# Shaping a nanobody interface against a synaptotagmin-1 C2 domain

The starting design is a 120-residue nanobody that has no well-defined predicted position on its target, a C2 domain of human synaptotagmin-1. All structures and binding changes described here come from computation rather than measurement.

Target sequence: KLGDICFSLRYVPTAGKLTVVILEAKNLKKMDVGGLSDPYVKIHLMQNGKRLKKKKTTIKKNTLNPYYNESFSFEVPFEQIQKVQVVVTVLDYDKIGKNDAIGKVFVGYNSTGAELRHWSDMLANPRRPIAQWH

Starting nanobody: QVQLVESGGGMVQPGGSLRLSCAASGFTFDIGMMSWVRRAPGKGPEWVSTISPFSTRKDYADSVKGRFTISRDNAKNTLYLQMNSLKPEDTALYYCAKFERIEGETHDYWGQGTQVTVSS

Predicted structure:
Amino acid sequence: KLGDICFSLRYVPTAGKLTVVILEAKNLKKMDVGGLSDPYVKIHLMQNGKRLKKKKTTIKKNTLNPYYNESFSFEVPFEQIQKVQVVVTVLDYDKIGKNDAIGKVFVGYNSTGAELRHWSDMLANPRRPIAQWH
Amino acid sequence: QVQLVESGGGMVQPGGSLRLSCAASGFTFDIGMMSWVRRAPGKGPEWVSTISPFSTRKDYADSVKGRFTISRDNAKNTLYLQMNSLKPEDTALYYCAKFERIEGETHDYWGQGTQVTVSS
Repeated sequence: KLGDICFSLRYVPTAGKLTVVILEAKNLKKMDVGGLSDPYVKIHLMQNGKRLKKKKTTIKKNTLNPYYNESFSFEVPFEQIQKVQVVVTVLDYDKIGKNDAIGKVFVGYNSTGAELRHWSDMLANPRRPIAQWH
Repeated sequence: QVQLVESGGGMVQPGGSLRLSCAASGFTFDIGMMSWVRRAPGKGPEWVSTISPFSTRKDYADSVKGRFTISRDNAKNTLYLQMNSLKPEDTALYYCAKFERIEGETHDYWGQGTQVTVSS
């Protein structure tokens, strides 16, 4: 288990506005050499295998339990909302090498289980933010 | 517009207790992370405690762990801080605070504060 992340989803169908708020993460995987992670979160809006938009949070230094509360909005027309995915990736910032992904989750098109329930709850409660741990 | 109104401060003796309240409006309270911050005389702001939207996570500054309890009532849009075993160094103006970033821009919201004075 690589940790948990909490984010909220809200969709306003009349405005075609999808909002993702990255709230916090907890119990992220430690580095093997005794250091802590510098986690940040990437949010990708995907359709048909293509990245339409990307956003990222600030980097929280030296923590496995970062607080964010950072909001990101995407334009997604109502006729497209069932065709997109939101991919949320937690990464460990590394100034010299590749930033390693700590964990990844997606909601929306082709999701299942708890991820699909989150997406479905968002759609069933228009204009209301729905928060969930993943 | 975001509004935060603190209450419940006062003067107490060391070892005493107080419960602070913060009435919130102008935003979706039940999905917001909320914090208490205090400012002692002549000092800068000091983070006290933060609570997650569904009260599943509560964090405290080391100086208050075991003595202070943060809680919230989402039906009443109210944030609380129960302060027990108060010490003179807890004397400060206590603020209810909301910190967020919207599309990369930092937004800090504060109430007016409520004064807590701990002295003999």

Residues are numbered sequentially along each chain, without an antibody numbering scheme. Each step makes one or more swaps in the nanobody's binding loops (CDR1, CDR2 and CDR3) and compares the result with the parent, meaning the best design so far.

## Across the binding loops

Step 1 combines T28V/D59F/E100Q, one swap in each loop, at positions whose contacts are still uncertain. With these swaps, predicted binding comes out weaker than for the parent. The placement remains unclear, and the loss cannot be assigned to any single swap.

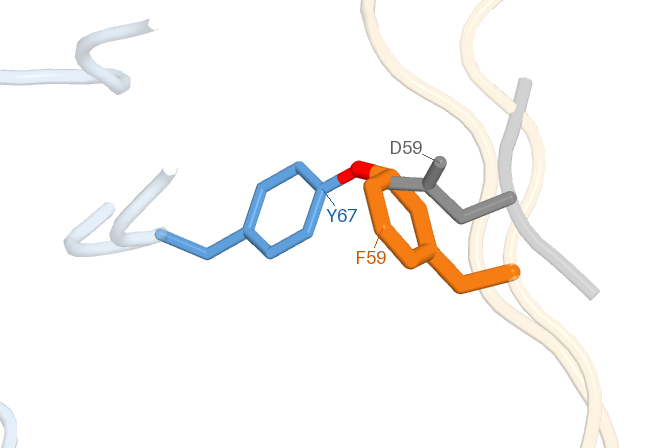
Binder swap D59F near target Y67, with the old side chain in gray, the new one in orange and target residues in blue. Only one of the repeated predictions is pictured each time, with dashes for its possible hydrogen bonds; the description keeps to bonds found in a majority of the models.

Step 2 applies I31M/D59Y/R101Y to the starting design, again replacing residues with no known partners. Against the parent, the prediction is weaker binding. This variant also lacks a dependable pose, so contacts offer no explanation.

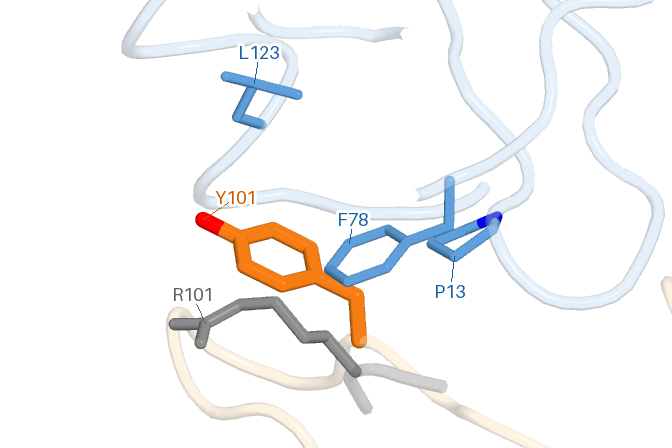
Binder swap R101Y, with the old binder laid onto the new pose and target P13, F78 and L123 drawn.

Step 3 takes R101Y alone, replacing a positively charged CDR3 side chain with a neutral aromatic one. In the computational screen, the swap is predicted to weaken binding. Arginine is preferred in this parent, although neither structure is certain enough to show why.

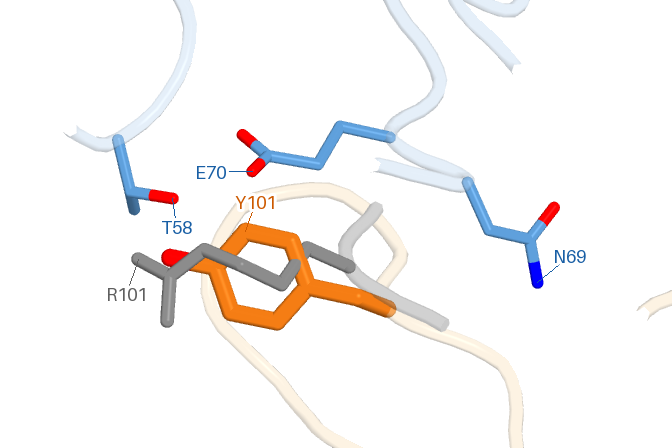
Binder swap R101Y with target T58, N69 and E70.

Step 4, F99A, trims a CDR3 ring of uncertain role down to a methyl group. With alanine, modelled binding comes out weaker than for the parent. No reliable pose emerges. The ring might support the shape of the loop, but that is conjecture.

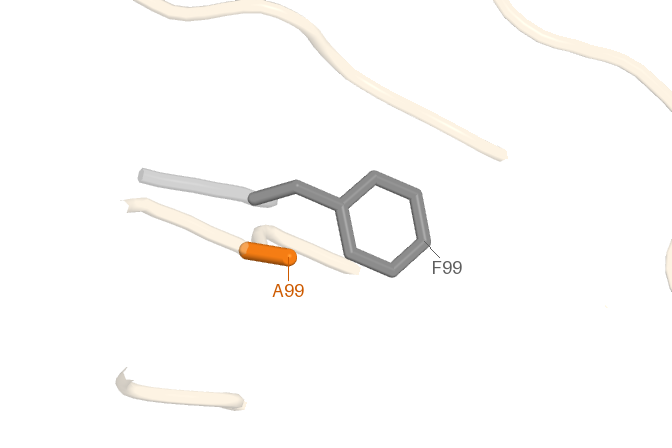
Binder swap F99A, with no target residue close enough to be drawn.

Step 5, F54L, keeps a CDR2 position hydrophobic while removing its ring, whose partners are unresolved. Relative to the parent, computed binding is weaker. The variant's placement is too uncertain to supply a reason, and the starting design remains the parent.

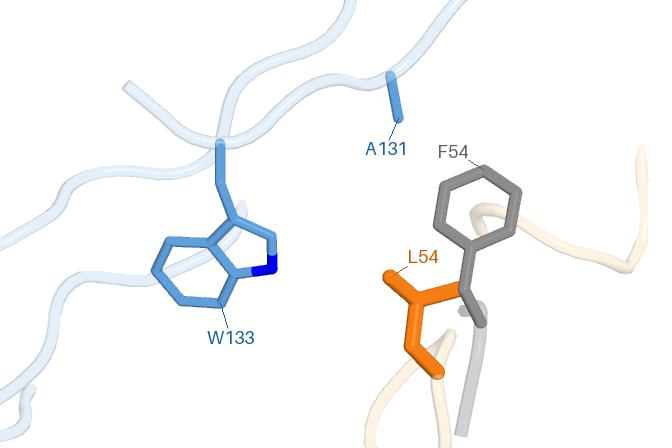
Binder swap F54L with target A131 and W133.

Step 6, T56S, removes a methyl group from a CDR2 threonine with no established contacts. The screen predicts stronger binding, and T56S is carried forward. The nanobody now has a defined pose, in which its S56 grazes target E24 and W133. Such light contact hardly explains the gain, though the smaller side chain may let the loop settle more easily.

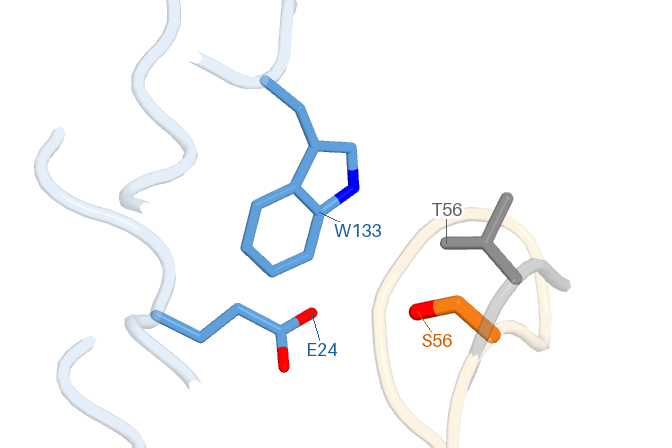
Binder swap T56S with target E24 and W133.

## Charged side chains in CDR2 and CDR3

Step 7 makes E100Y in CDR3, where the glutamate only brushes target N69. With tyrosine, predicted binding comes out far weaker than for the parent, and the defined pose disappears. Since the glutamate has so little contact to lose, the bulky ring may simply fit poorly here.

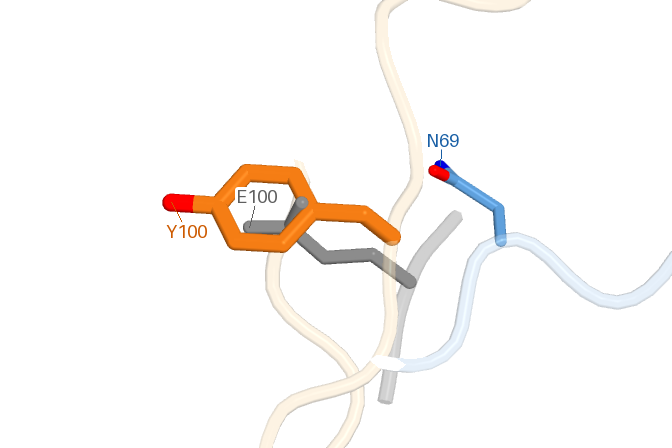
Binder swap E100Y with target N69.

Step 8 makes R57Y in CDR2. The arginine forms a salt bridge with target E24 and packs against target N65 and Y67. It also hydrogen-bonds to that tyrosine and to the target backbone at A25 and N65. Against the parent, modelled binding is far weaker, with no clear pose. Tyrosine probably cannot replace a group that supplies both a positive charge and several hydrogen-bond donors.

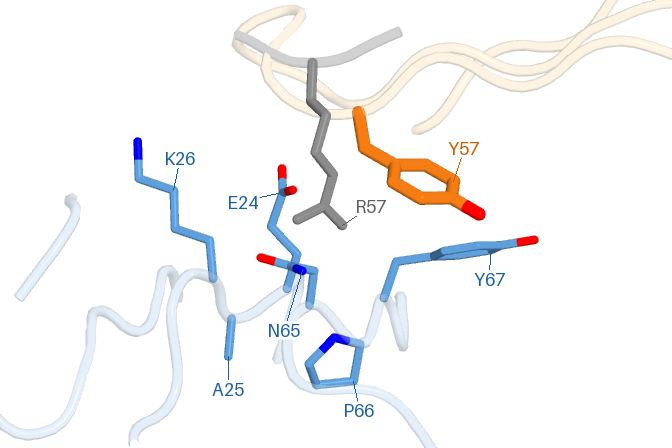
Binder swap R57Y with target residues including E24, A25, N65 and Y67.

Step 9 tries R101Y in the parent carrying S56. Here the arginine lies against target T58 and E70 and forms a salt bridge with the latter, while its backbone hydrogen-bonds to the backbone of target N69 and S71. The swap is predicted to weaken binding greatly, and the placement becomes uncertain. This parent may depend on the charge pair to hold CDR3 in position.

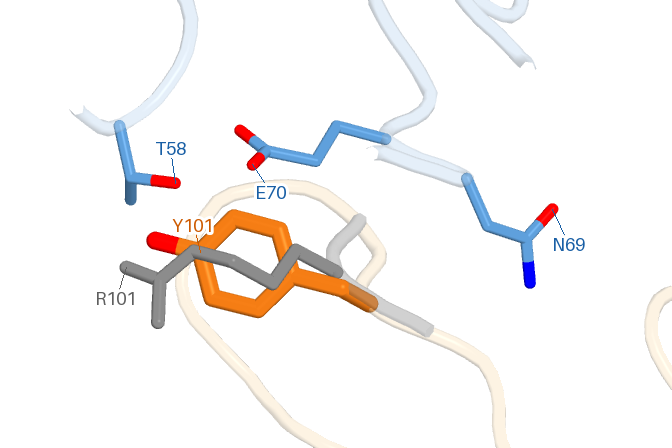
Binder swap R101Y with target T58, N69 and E70.

Step 10, R57F, returns to the arginine that links target E24, A25, N65 and Y67. With phenylalanine, computed binding comes out far weaker than for the parent, and the pose is again unresolved. Two aromatic replacements now behave alike, suggesting that a flat packing surface cannot substitute for arginine's polar network.

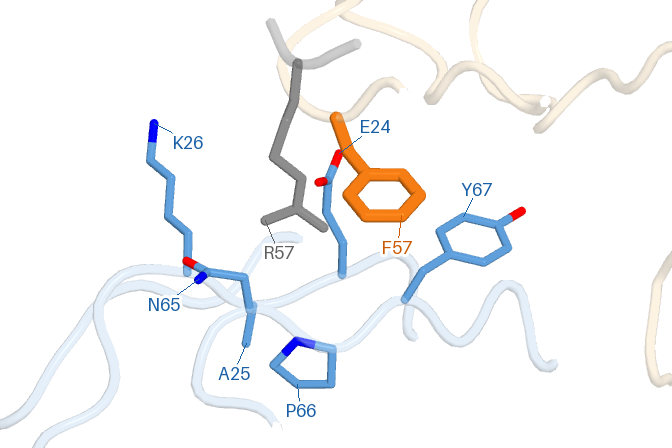
Binder swap R57F with target residues including E24, A25, N65 and Y67.

## CDR1 and CDR2 against the target's strands and loops

Step 11 makes M33I in CDR1, where the methionine rests against target Y67. Compared with the parent, predicted binding is far stronger, and the swap is kept. Binder I33 retains that contact and also reaches target strand residues L23 and N69. A branched, less flexible hydrophobic side chain probably fits this patch more snugly and gives up less freedom on binding.

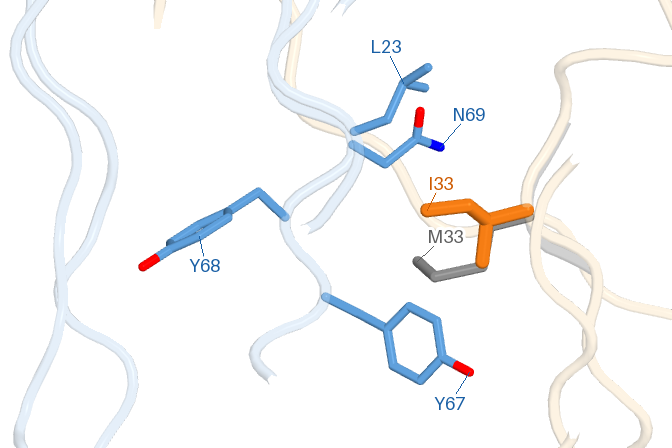
Binder swap M33I with target L23, Y67, Y68 and N69.

Step 12 combines T28F/D30E/S52N. In the parent, binder T28 touches target P129, binder D30 has no steady partner, and binder S52 skims target E24 and Y67. The screen predicts stronger binding, so all three swaps enter the parent.

The new phenylalanine packs against target R10 and P129, the glutamate just reaches target R128, and the asparagine both packs against and hydrogen-bonds to target E24. Elsewhere, binder F54 gains contact with target C6, while binder I31 and D59 lose their packing against target A131 and Y67, respectively. Broader packing and the new hydrogen bond are both plausible contributors, but this step cannot separate them.

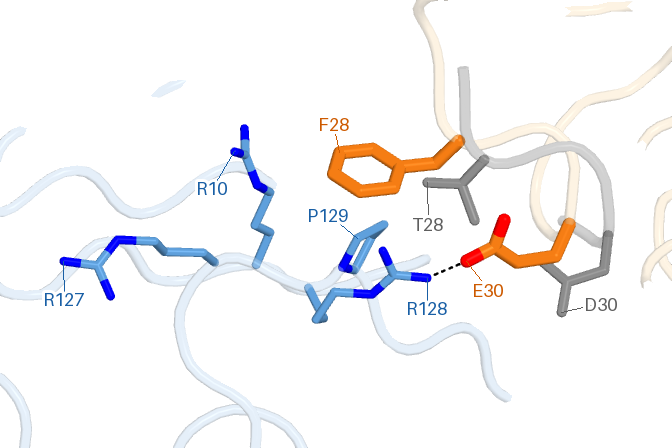
Binder swaps T28F/D30E with target R10, R127, R128 and P129.

Step 13, F54D, replaces a ring that lies against target C6, A131 and W133. With aspartate, predicted binding comes out about equal to the parent's, and the swap is not kept. Binder D54 hydrogen-bonds to target W133, which may offset the lost packing. Binder I33 also shifts from target L23 to N69, and binder E103 stops packing against target S73. Leucine's poorer showing at position 54 comes from a different parent, so the two replacements cannot be ranked directly.

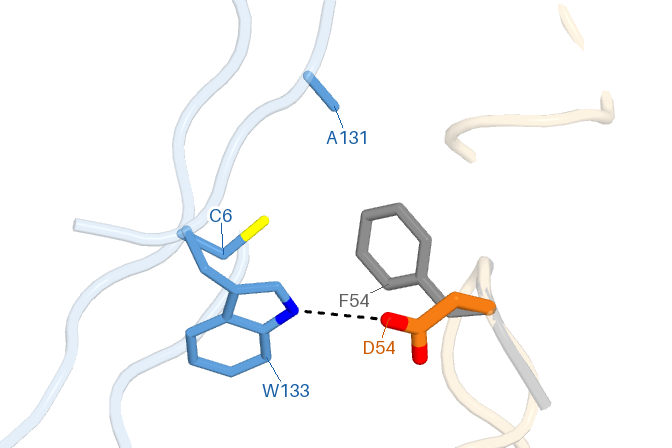
Binder swap F54D with target C6, A131 and W133.

## The CDR3 and CDR1 sides of the interface

Step 14 makes T106K at a CDR3 position with no lasting target contact. Against the parent, computed binding is slightly stronger, and the swap is carried forward. The lysine finds no steady partner either. Binder R101 loses its salt bridge with target E70, and binder E103 loses packing against target S73, so the contacts do not explain this small gain.

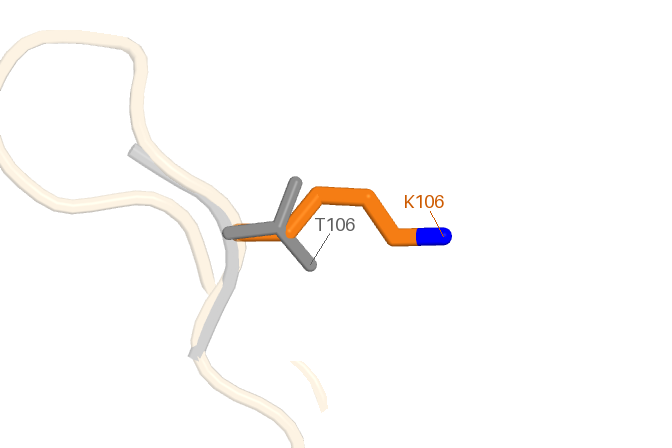
Binder swap T106K, with no target residue close enough to be drawn.

Step 15 combines F28T/I31F/I33M in CDR1. Binder F28 currently covers target R10, R128 and P129, binder I31 touches target P129, and binder I33 sits against target L23 and Y67. The combination is predicted to weaken binding greatly.

The threonine only grazes target P129, the new ring at position 31 keeps that same proline as its partner, and the methionine touches target L23, E24 and Y67. Binder E30 loses its salt bridge with target R128, and binder N52 and F54 lose packing against target E24 and W133, respectively. Binder R57 gains a hydrogen bond to the backbone of target A25 but also presses against the like-charged target K26. The swaps appear to disturb the fit beyond CDR1, though their individual shares are unknown.

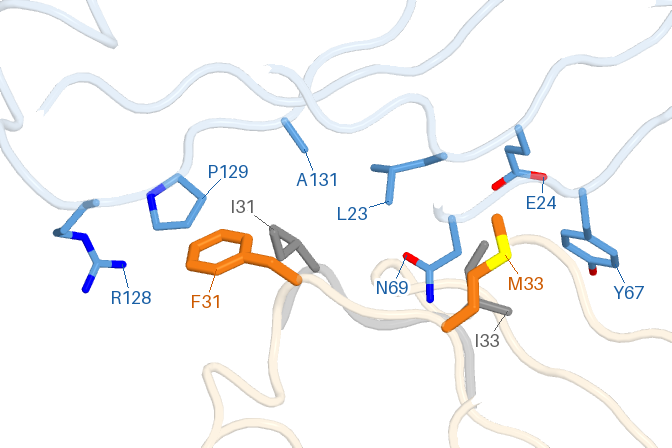
Binder swaps I31F/I33M with target residues including L23, E24, Y67 and P129.

Step 16, E100L, replaces the glutamate that lightly touches target N69. With leucine, modelled binding comes out about equal to the parent's, so glutamate stays. The leucine packs against target N69, and binder I31, I33 and E103 gain packing against target A131, N69 and K55, respectively. Meanwhile, binder F28 and N52 lose packing against target R10 and E24. These changes may cancel out. The position tolerates leucine in this parent, so its negative charge seems dispensable.

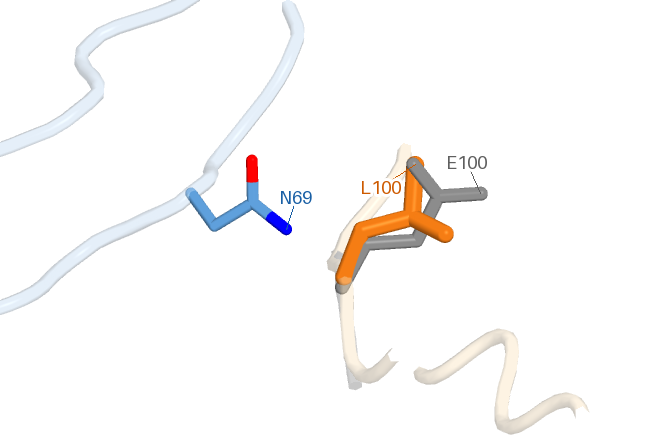
Binder swap E100L with target N69.

Step 17 isolates F28T, removing the ring that spans target R10, R128 and P129. Relative to the parent, predicted binding is weaker. Threonine keeps only the proline contact, and binder R57 loses its salt bridge with target E24, although binder I31 and N52 gain packing against target A131 and Y67. The ring probably helps by offering a broad surface to the proline and both arginines. The larger drop in step 15 suggests that I31F, I33M or both add a further cost.

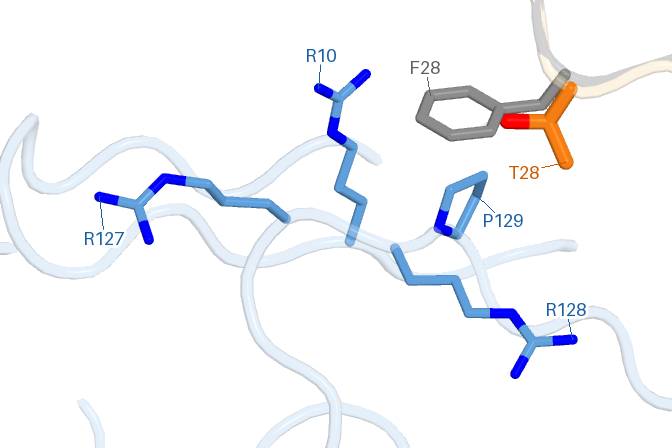
Binder swap F28T with target R10, R127, R128 and P129.

Step 18 makes R101Y in the current parent, where the arginine packs against target T58 and E70 and shares backbone hydrogen bonds with target N69 and S71. The screen predicts essentially unchanged binding, and the parent is retained. Tyrosine preserves all these contacts, and binder E100 gains packing against target N69. The contrast with step 9 may arise because this parent has no salt bridge there to lose and is better anchored elsewhere. A swap's effect can depend heavily on the design that receives it.

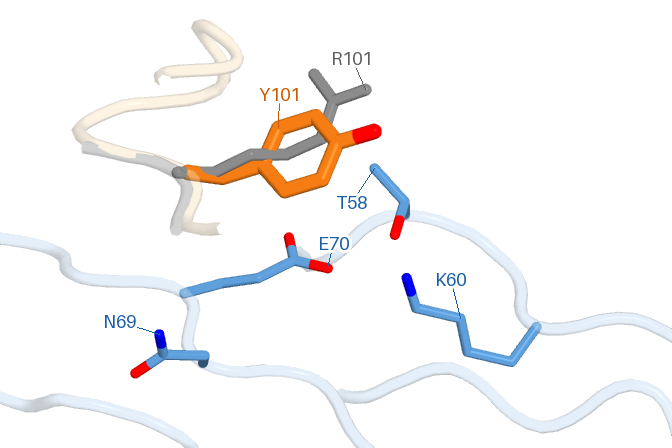
Binder swap R101Y with target T58, K60, N69 and E70.

## The interface as a whole

The best design carries T28F/D30E/M33I/S52N/T56S/T106K. It is predicted to bind far more strongly than the start, and its modelled interface is well defined.

Final nanobody: QVQLVESGGGMVQPGGSLRLSCAASGFFFEIGIMSWVRRAPGKGPEWVSTINPFSSRKDYADSVKGRFTISRDNAKNTLYLQMNSLKPEDTALYYCAKFERIEGEKHDYWGQGTQVTVSS

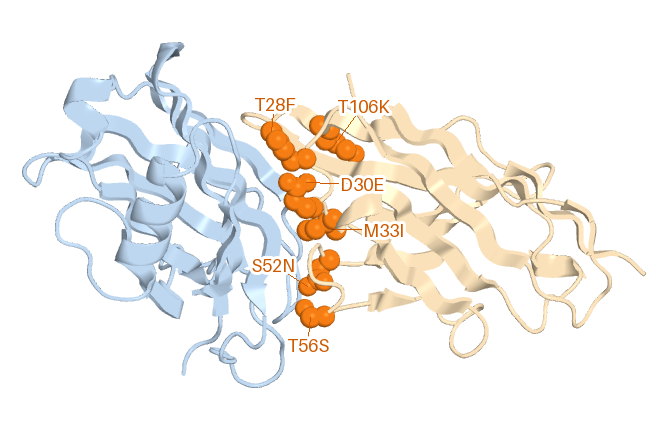
The whole final complex, with the target in pale blue, the binder in pale orange and side chains that differ from the start as orange spheres.

In CDR1, the predictions favor well-fitted hydrophobic side chains: isoleucine at position 33 against target L23 and Y67, and phenylalanine at 28 across target R10, R128 and P129. Binder E30 adds a salt bridge to target R128, though its separate value is untested.

In CDR2, they favor arginine at 57 to link target E24, N65 and Y67, with a small serine beside it at 56. Binder N52 and D59 contribute hydrogen bonds to target E24 and Y67, respectively, although neither is tested alone. Position 54 can meet target W133 through either phenylalanine packing or an aspartate hydrogen bond.

In CDR3, the modelled interface relies largely on backbone hydrogen bonds from binder F99, R101 and E103 to the target strand bearing N69 and S71, joined by a salt bridge from binder E103 to target K55. The best design tolerates leucine at 100 or tyrosine at 101, with no predicted gain.

The predictions argue against aromatic residues at 57, methionine at 33 and threonine at 28 or 56. At least in less firmly placed designs, they also disfavor leucine at 54, alanine at 99 and tyrosine at 100 or 101.